Antibody substitutions at the surface of an ELM2 domain-containing protein

The starting design is an antibody Fv that sits on its target, an ELM2 domain-containing protein from Alkaliphilus, mainly through its heavy-chain loops. The structures and binding effects described here all come from computation, not measurement.

Target sequence: MMELQLAKNKLVADNYTCVVVSKGVVCYTSVEKGIKPLMLPLMQDKNIFSNMVLADKIIGKAAALLVIYSGITKVYADTMSSEAKKIFEKNNVHYEYQVEVPYILNRDKTSICPIEKLVEKIDSPDDAYNEIKEFLIK

Starting design: VH: QVQLKESGPGLVAPSQSLSITCTVSGFSLEEANIHWVRQPPGKGLEWLGVIQQLGDINYNSALMSRVSISKDNSKSQVFLKMKSLQTDDTAMYYCARKPLPFFLIPKKKDYWGQGTSVTVSS VL: QAVVTQESALTTSPGETVTLTCRSSTGAVADGHYANWVQEKPDHLFTGLIGGTIKRLPGVPARFSGSLIGDKAALTITGAQTEDEAIYFCALDNQYTSVFGGGTKLTVL

Computed backbone of the complex, before any changes:
Amino acid sequence: MMELQLAKNKLVADNYTCVVVSKGVVCYTSVEKGIKPLMLPLMQDKNIFSNMVLADKIIGKAAALLVIYSGITKVYADTMSSEAKKIFEKNNVHYEYQVEVPYILNRDKTSICPIEKLVEKIDSPDDAYNEIKEFLIK
Amino acid sequence: QVQLKESGPGLVAPSQSLSITCTVSGFSLEEANIHWVRQPPGKGLEWLGVIQQLGDINYNSALMSRVSISKDNSKSQVFLKMKSLQTDDTAMYYCARKPLPFFLIPKKKDYWGQGTSVTVSS
Amino acid sequence: QAVVTQESALTTSPGETVTLTCRSSTGAVADGHYANWVQEKPDHLFTGLIGGTIKRLPGVPARFSGSLIGDKAALTITGAQTEDEAIYFCALDNQYTSVFGGGTKLTVL
Repeated sequence: MMELQLAKNKLVADNYTCVVVSKGVVCYTSVEKGIKPLMLPLMQDKNIFSNMVLADKIIGKAAALLVIYSGITKVYADTMSSEAKKIFEKNNVHYEYQVEVPYILNRDKTSICPIEKLVEKIDSPDDAYNEIKEFLIK
Repeated sequence: QVQLKESGPGLVAPSQSLSITCTVSGFSLEEANIHWVRQPPGKGLEWLGVIQQLGDINYNSALMSRVSISKDNSKSQVFLKMKSLQTDDTAMYYCARKPLPFFLIPKKKDYWGQGTSVTVSS
Repeated sequence: QAVVTQESALTTSPGETVTLTCRSSTGAVADGHYANWVQEKPDHLFTGLIGGTIKRLPGVPARFSGSLIGDKAALTITGAQTEDEAIYFCALDNQYTSVFGGGTKLTVL
């Protein structure tokens, strides 16, 4: 509870896109957009976020699967997709959000976010990680 | 075991270009950011730039007009190029894999190459 | 363009506690940066000591600690030893860039 509030407050007050808290301390922040704030550390070490708390501006299905993959236990999002909620409920991850949306759109709001489309039919956290990784490295 | 090794030309004439190769082993270049740092004789360290896991590059702004960094993931090599060398570019040049800014995993340490000496002299 | 400032030289004695500091020209170190401390010994032997401002790296003796003191980052050696005579560099990092200080030459007499 206190850790999730700390993460949320830091995210909002300092205009980060991603904040991770562990043991009452902000231990990671990013201003990168999209899935990179979670993927780049996970590519360096799968266990880097284990048992930690996340606040993020936008959590869609892809980010939700990475939360499960990484062992993050509590999340907050400004905007959360309906698919992300289903994943967190199925996996007993505590979640909070400001706004729920049916899907995450691209920057121009003309179609679904490419990463969300990439994982649309993926339910395995490991498969999502691998597909997102391959997409990012080409 | 994680290792980095620099290979460079040793001696370079003024106004010429420098190319240094950093060969890594024990990890994939998609797993780490690789930094370039130099140390002129008797002076401190100067950060030159970084190439990130996905190929994004950030340079020391004072040097960015002269410095180029690239990599080839399949060869496990990172490249530093500098143009328009002057005698004050004489230094030891290092590539390094540094731990994440937030040390979430206490087992990680920094890894530095041995360095390669570059002398700029006519 | 941050300039990172360290003491140019400090002298201590075996058994004493000494603190090295690291200041950013752009404001408090905690505002968007993390300090890393690197020790240089003869023949260009570089050893990372502290990362993330406070985290001791694996294998580093417990006498080394990192902290924030006001707007500065600090490296404290509690109970200095003669082998701690070295040059200590502070680097202020964010996710994208790194800026080194000029280094502090520590003499242990």

Numbering is sequential along each chain. Antibody residues are marked heavy or light; all others belong to the target.

In CDR-H2, heavy Gln53 hydrogen-bonds to Gln44 and the backbone of Leu40, heavy Leu54 nestles against Leu40, Leu136 and Ile137, and heavy Asp56 pairs with Lys36. Heavy Glu30 in CDR-H1 also touches Ile137. In CDR-H3, heavy Leu100 meets Gln44, heavy Phe102 meets Tyr28, and heavy Leu104 covers Cys27, Ile48 and Phe49. From CDR-L3, light Gln95 and light Tyr96 hydrogen-bond to Ser30 and Glu32, respectively. Each step alters the best design so far, called the template, and is judged against it.

What happens when heavy Ala32Leu enlarges a small CDR-H1 side chain? The substitution is predicted to be deleterious. Alanine only grazes Gln44, whereas leucine rests against it, but heavy Gln53 loses both its hydrogen bond and its packing with that residue. The leucine probably displaces a more valuable partner.

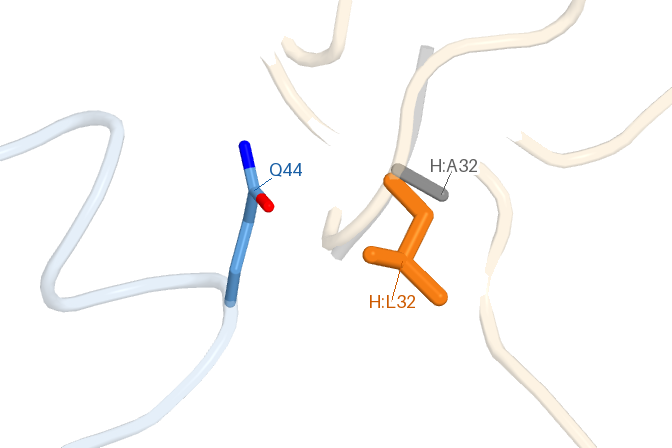
Heavy Ala32Leu beside Gln44, with the old side chain gray, the new one orange and target residues blue. In every panel, a dashed line is a polar contact in that particular model; some don't hold up in repeat predictions, and the text doesn't count them.

How does heavy Leu104Trp fare in CDR-H3? Its predicted effect is roughly neutral, so the template stays. Tryptophan keeps leucine's contact with Cys27 but gives up Ile48 and Phe49. Elsewhere, heavy Leu54 loses Ile137 while light Tyr34 gains a hydrogen bond to Thr29, and these changes may offset one another.

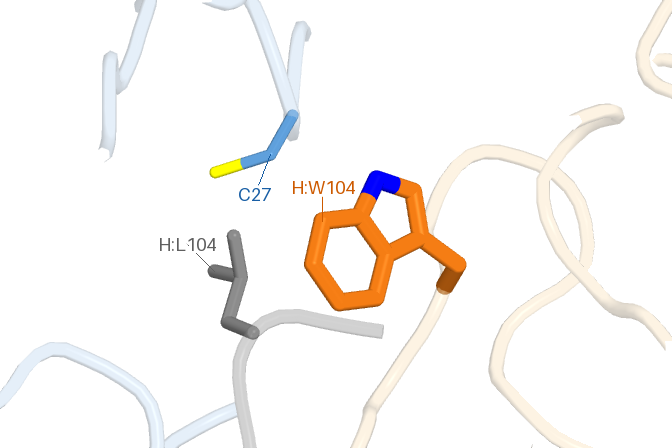
Heavy Leu104Trp beside Cys27, with the old binder laid onto the new pose.

What does reversing a CDR-H1 charge with heavy Glu31Arg do? It is predicted to be strongly deleterious. Glutamate only brushes Met43 and Gln44. Arginine hydrogen-bonds to the Met43 backbone but brings its positive charge close to Lys133. That repulsion plausibly outweighs both the bond and the new packing of heavy Phe103 against Tyr28, Ile48 and Phe49.

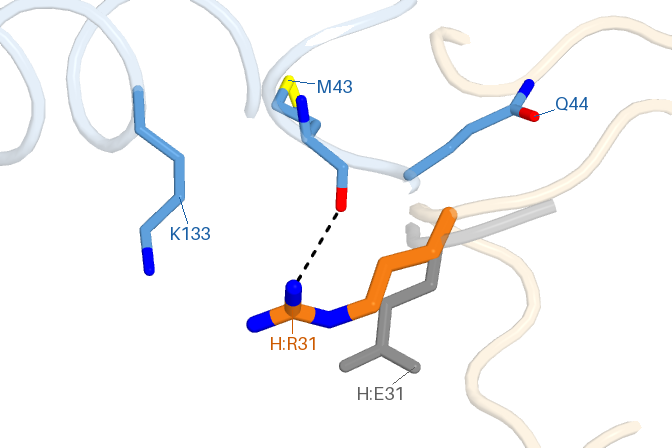
Heavy Glu31Arg with Met43, Gln44 and Lys133.

What follows when heavy Leu54Tyr puts an aromatic ring in CDR-H2? A strongly deleterious effect is predicted. Leucine fits the nonpolar patch of Leu40, Leu136 and Ile137, whereas the tyrosine variant cannot be placed reliably on the target. The ring may be too bulky, though there are no dependable new contacts to confirm this.

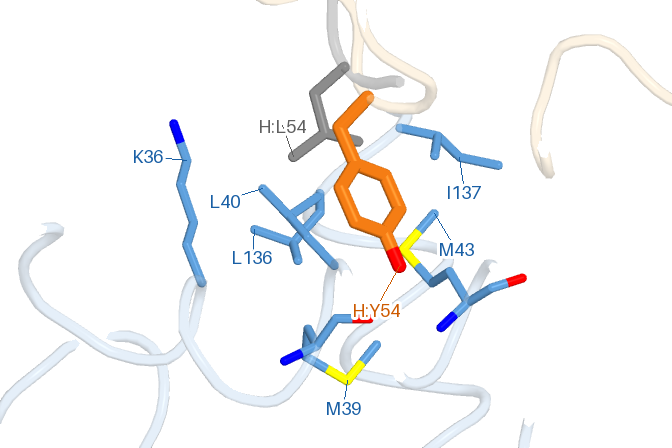
Heavy Leu54Tyr laid onto the earlier design's pose, with target residues including Leu40, Leu136 and Ile137.

How does the design respond when heavy Asp56Leu removes a charge from the same loop? This step is predicted to be strongly deleterious. Aspartate forms a salt bridge with Lys36, which leucine cannot do, and the variant has no trustworthy pose. The charge pair may help orient the loop in this template.

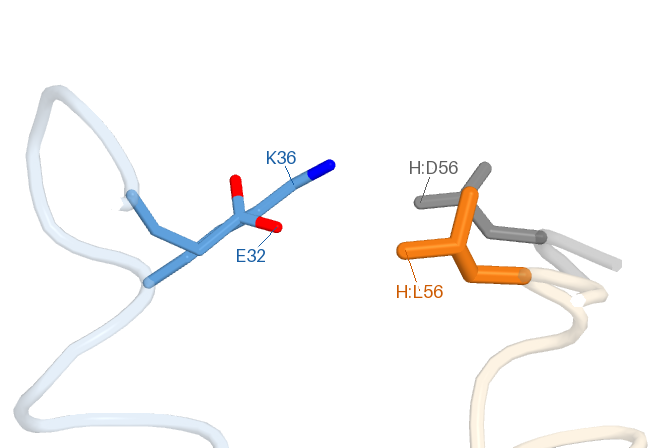
Heavy Asp56Leu laid onto the earlier design's pose, with Glu32 and Lys36.

What about heavy Leu54Phe, which offers a ring without tyrosine's hydroxyl? It too is predicted to be strongly deleterious. Leucine's fit against Leu40, Leu136 and Ile137 again gives way to an uncertain placement. Since both aromatics fare badly, ring size or shape is a likelier cause than the hydroxyl.

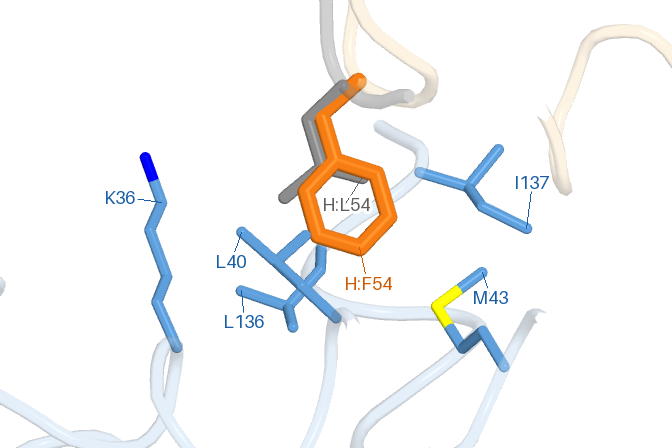
Heavy Leu54Phe with Lys36, Leu40, Met43, Leu136 and Ile137.

What comes of adding a charge to CDR-H3 with heavy Leu104Lys? The substitution is predicted to be beneficial and enters the template. Leucine's packing against Cys27, Ile48 and Phe49 disappears, lysine finds no lasting partner, and light Tyr96 stops packing against Glu32. These contacts do not explain the gain, but together with the tryptophan result they suggest that leucine's packing here is dispensable.

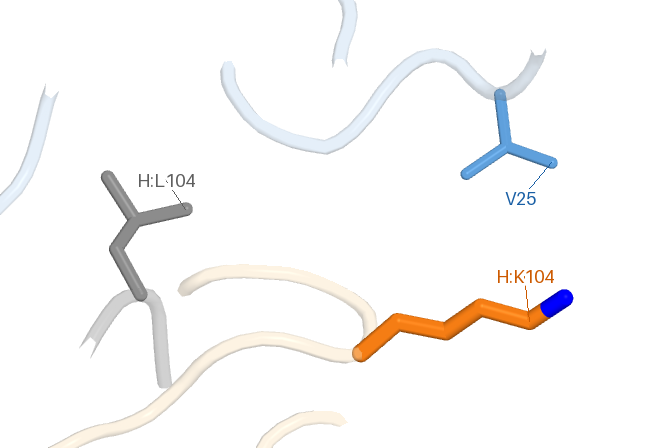
Heavy Leu104Lys near Val25, with the old binder laid onto the new pose.

Does heavy Lys107Arg, exchanging one basic CDR-H3 residue for another, make a difference? It is predicted to be beneficial and is carried forward. Lysine hydrogen-bonds to the backbone of Asn47, while arginine holds no consistent contact at this step. Again, the contacts leave the improvement unexplained.

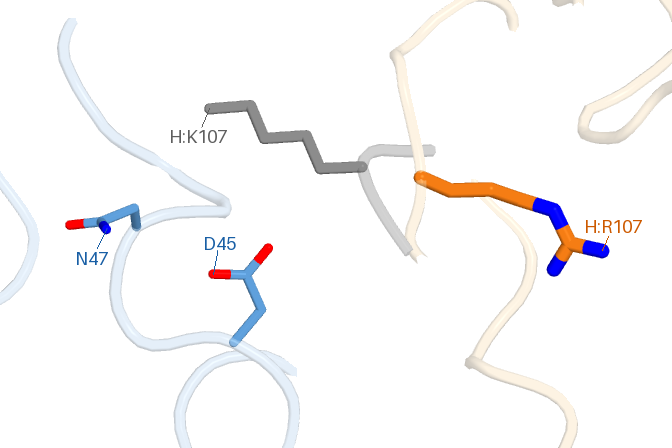
Heavy Lys107Arg with Asp45 and Asn47.

Where does heavy Leu100Glu, also in CDR-H3, leave the design? The prediction is strongly deleterious. In the current template, leucine lies against Leu40, Pro41 and Gln44, and its backbone hydrogen-bonds to Gln44. Glutamate touches and bonds to Gln44 alone. Heavy Phe102 also loses Pro41, Ile48 and Phe49, although heavy Phe103 picks up Tyr28, Pro41 and Ile48. A carboxylate is costly to remove from water and probably suits this largely nonpolar surface poorly.

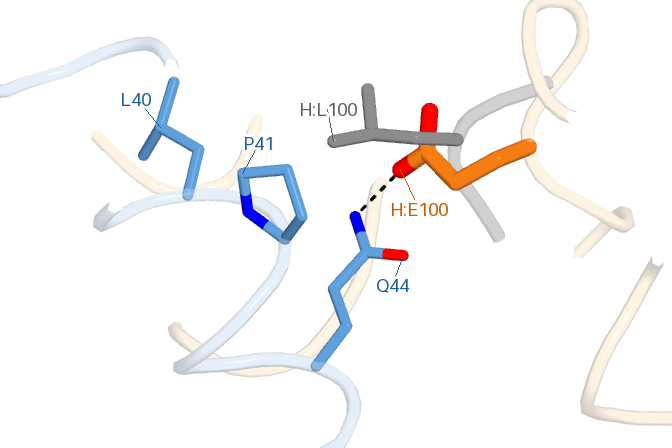
Heavy Leu100Glu with Leu40, Pro41 and Gln44.

What is the effect of heavy Pro99Tyr, one position earlier? This step is predicted to be beneficial, and the template takes it up. Proline scarcely reaches Gln44, whereas tyrosine packs against Asp45 and hydrogen-bonds to it. Neighbouring contacts shift: heavy Leu100 gains Ile48 but loses Leu40 and its backbone bond to Gln44, while heavy Phe103 gains Tyr28 and takes over Pro41 from heavy Phe102. The benefit may come from the new bond, from a loop freed of proline's constraint, or both.

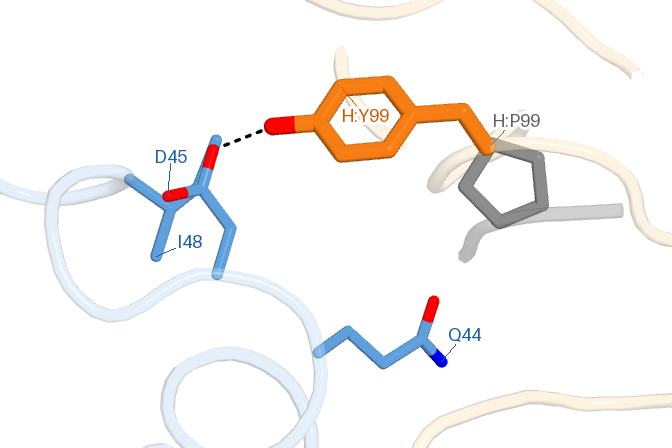
Heavy Pro99Tyr with Gln44, Asp45 and Ile48.

How does light Gln95Glu play out in CDR-L3? It is predicted to be deleterious. In this template the glutamine only skims Thr29, Ser30 and Glu32. Glutamate has nearly the same shape but puts a negative charge near Glu32, making repulsion the likely cost.

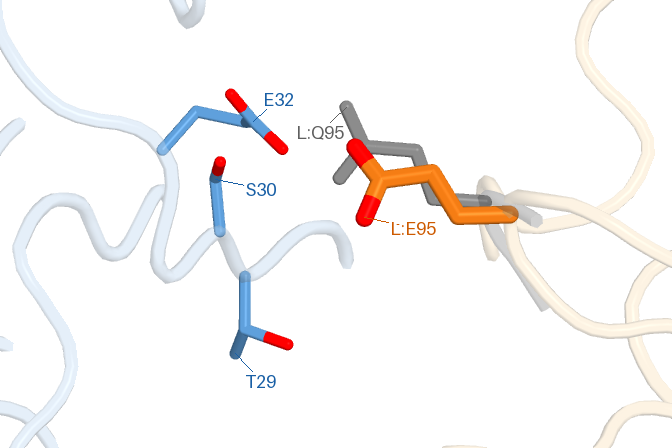
Light Gln95Glu with Thr29, Ser30 and Glu32.

What if heavy Asn33Phe brings a ring into CDR-H1? The change is predicted to be strongly deleterious. Phenylalanine, like asparagine, hardly touches Gln44, but heavy Gln53 loses its bond and packing there. Salt bridges gained from heavy Asp56 to Lys36 and from heavy Arg107 to Asp45 apparently cannot compensate.

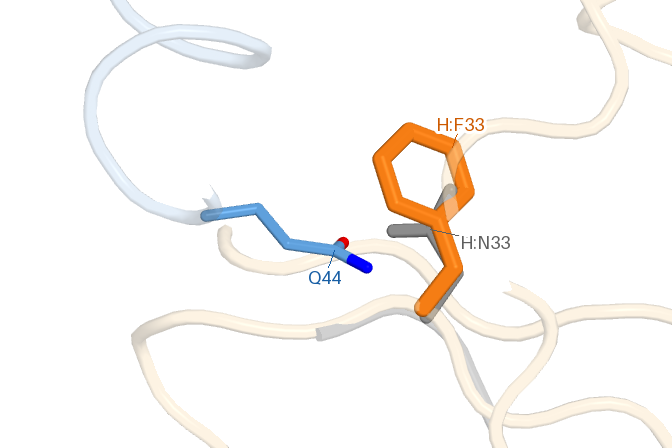
Heavy Asn33Phe near Gln44.

And what if heavy Asn33Ser shrinks that side chain instead? A deleterious effect is predicted. Serine loses even asparagine's glancing contact. Heavy Ala32 and the backbone of heavy Lys98 now engage Gln44, and heavy Asp56 pairs with Lys36, yet heavy Gln53 again parts from Gln44. Because larger and smaller replacements share this loss, asparagine may help hold heavy Gln53 in place.

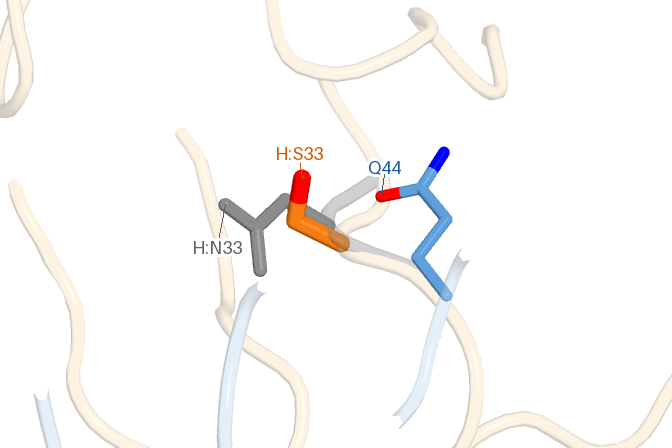
Heavy Asn33Ser near Gln44.

What does heavy Gln53Phe do at that CDR-H2 position itself? It is predicted to be strongly deleterious. The ring lies against Leu40, Met43 and Gln44 but cannot reproduce glutamine's hydrogen bonds to Gln44 and the Leu40 backbone. Heavy Glu30 also loses Ile137, and heavy Phe103 loses Pro41. Packing alone seems a poor replacement for a well-placed amide.

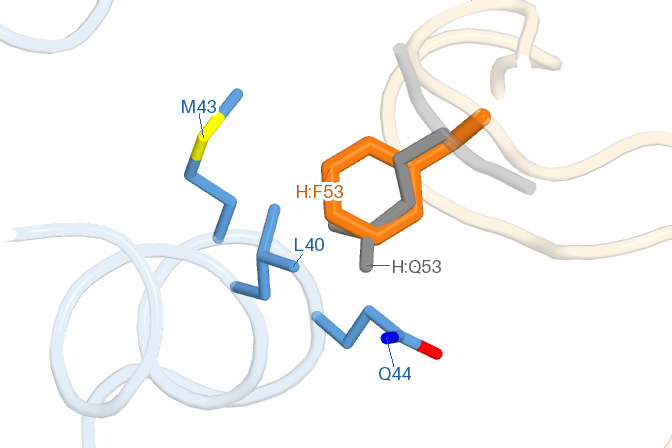
Heavy Gln53Phe with Leu40, Met43 and Gln44.

The best design overall carries heavy Pro99Tyr/Leu104Lys/Lys107Arg and is predicted to be far better than the start, with a confidently modelled interface.

Final design: VH: QVQLKESGPGLVAPSQSLSITCTVSGFSLEEANIHWVRQPPGKGLEWLGVIQQLGDINYNSALMSRVSISKDNSKSQVFLKMKSLQTDDTAMYYCARKYLPFFKIPRKKDYWGQGTSVTVSS VL: QAVVTQESALTTSPGETVTLTCRSSTGAVADGHYANWVQEKPDHLFTGLIGGTIKRLPGVPARFSGSLIGDKAALTITGAQTEDEAIYFCALDNQYTSVFGGGTKLTVL

In this model, heavy Lys104 lies against Val25 and Cys27 and shares a backbone-to-backbone hydrogen bond with Cys27, while heavy Arg107 bonds to the Asn47 backbone. Neither residue holds these contacts when first introduced, so they are only tentative explanations for the gains. Light Asp31 forms a salt bridge with Lys10, whereas the one between heavy Asp56 and Lys36 is absent.

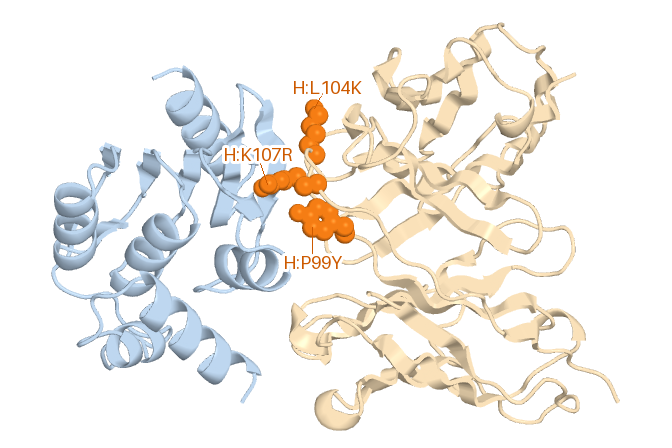
The final complex, with the target pale blue, the binder pale orange and side chains that differ from the start as orange spheres.

For this target, the predictions favor an amide at heavy 53 bonding to Leu40 and Gln44, with alanine and asparagine retained at heavy 32 and 33. They favor leucine at heavy 54 and 100 on the nonpolar helical surfaces, and aspartate over leucine at heavy 56, although its salt bridge comes and goes. CDR-H3 does best with tyrosine at heavy 99 reaching Asp45, lysine at heavy 104 and arginine at heavy 107, while the unchanged heavy Phe102 and heavy Phe103 cover Tyr28. The predictions disfavor aromatic rings at heavy 33, 53 and 54, an acid at heavy 100, like charges near Lys133 or Glu32, and new contacts that cost heavy Gln53 its hold on Gln44.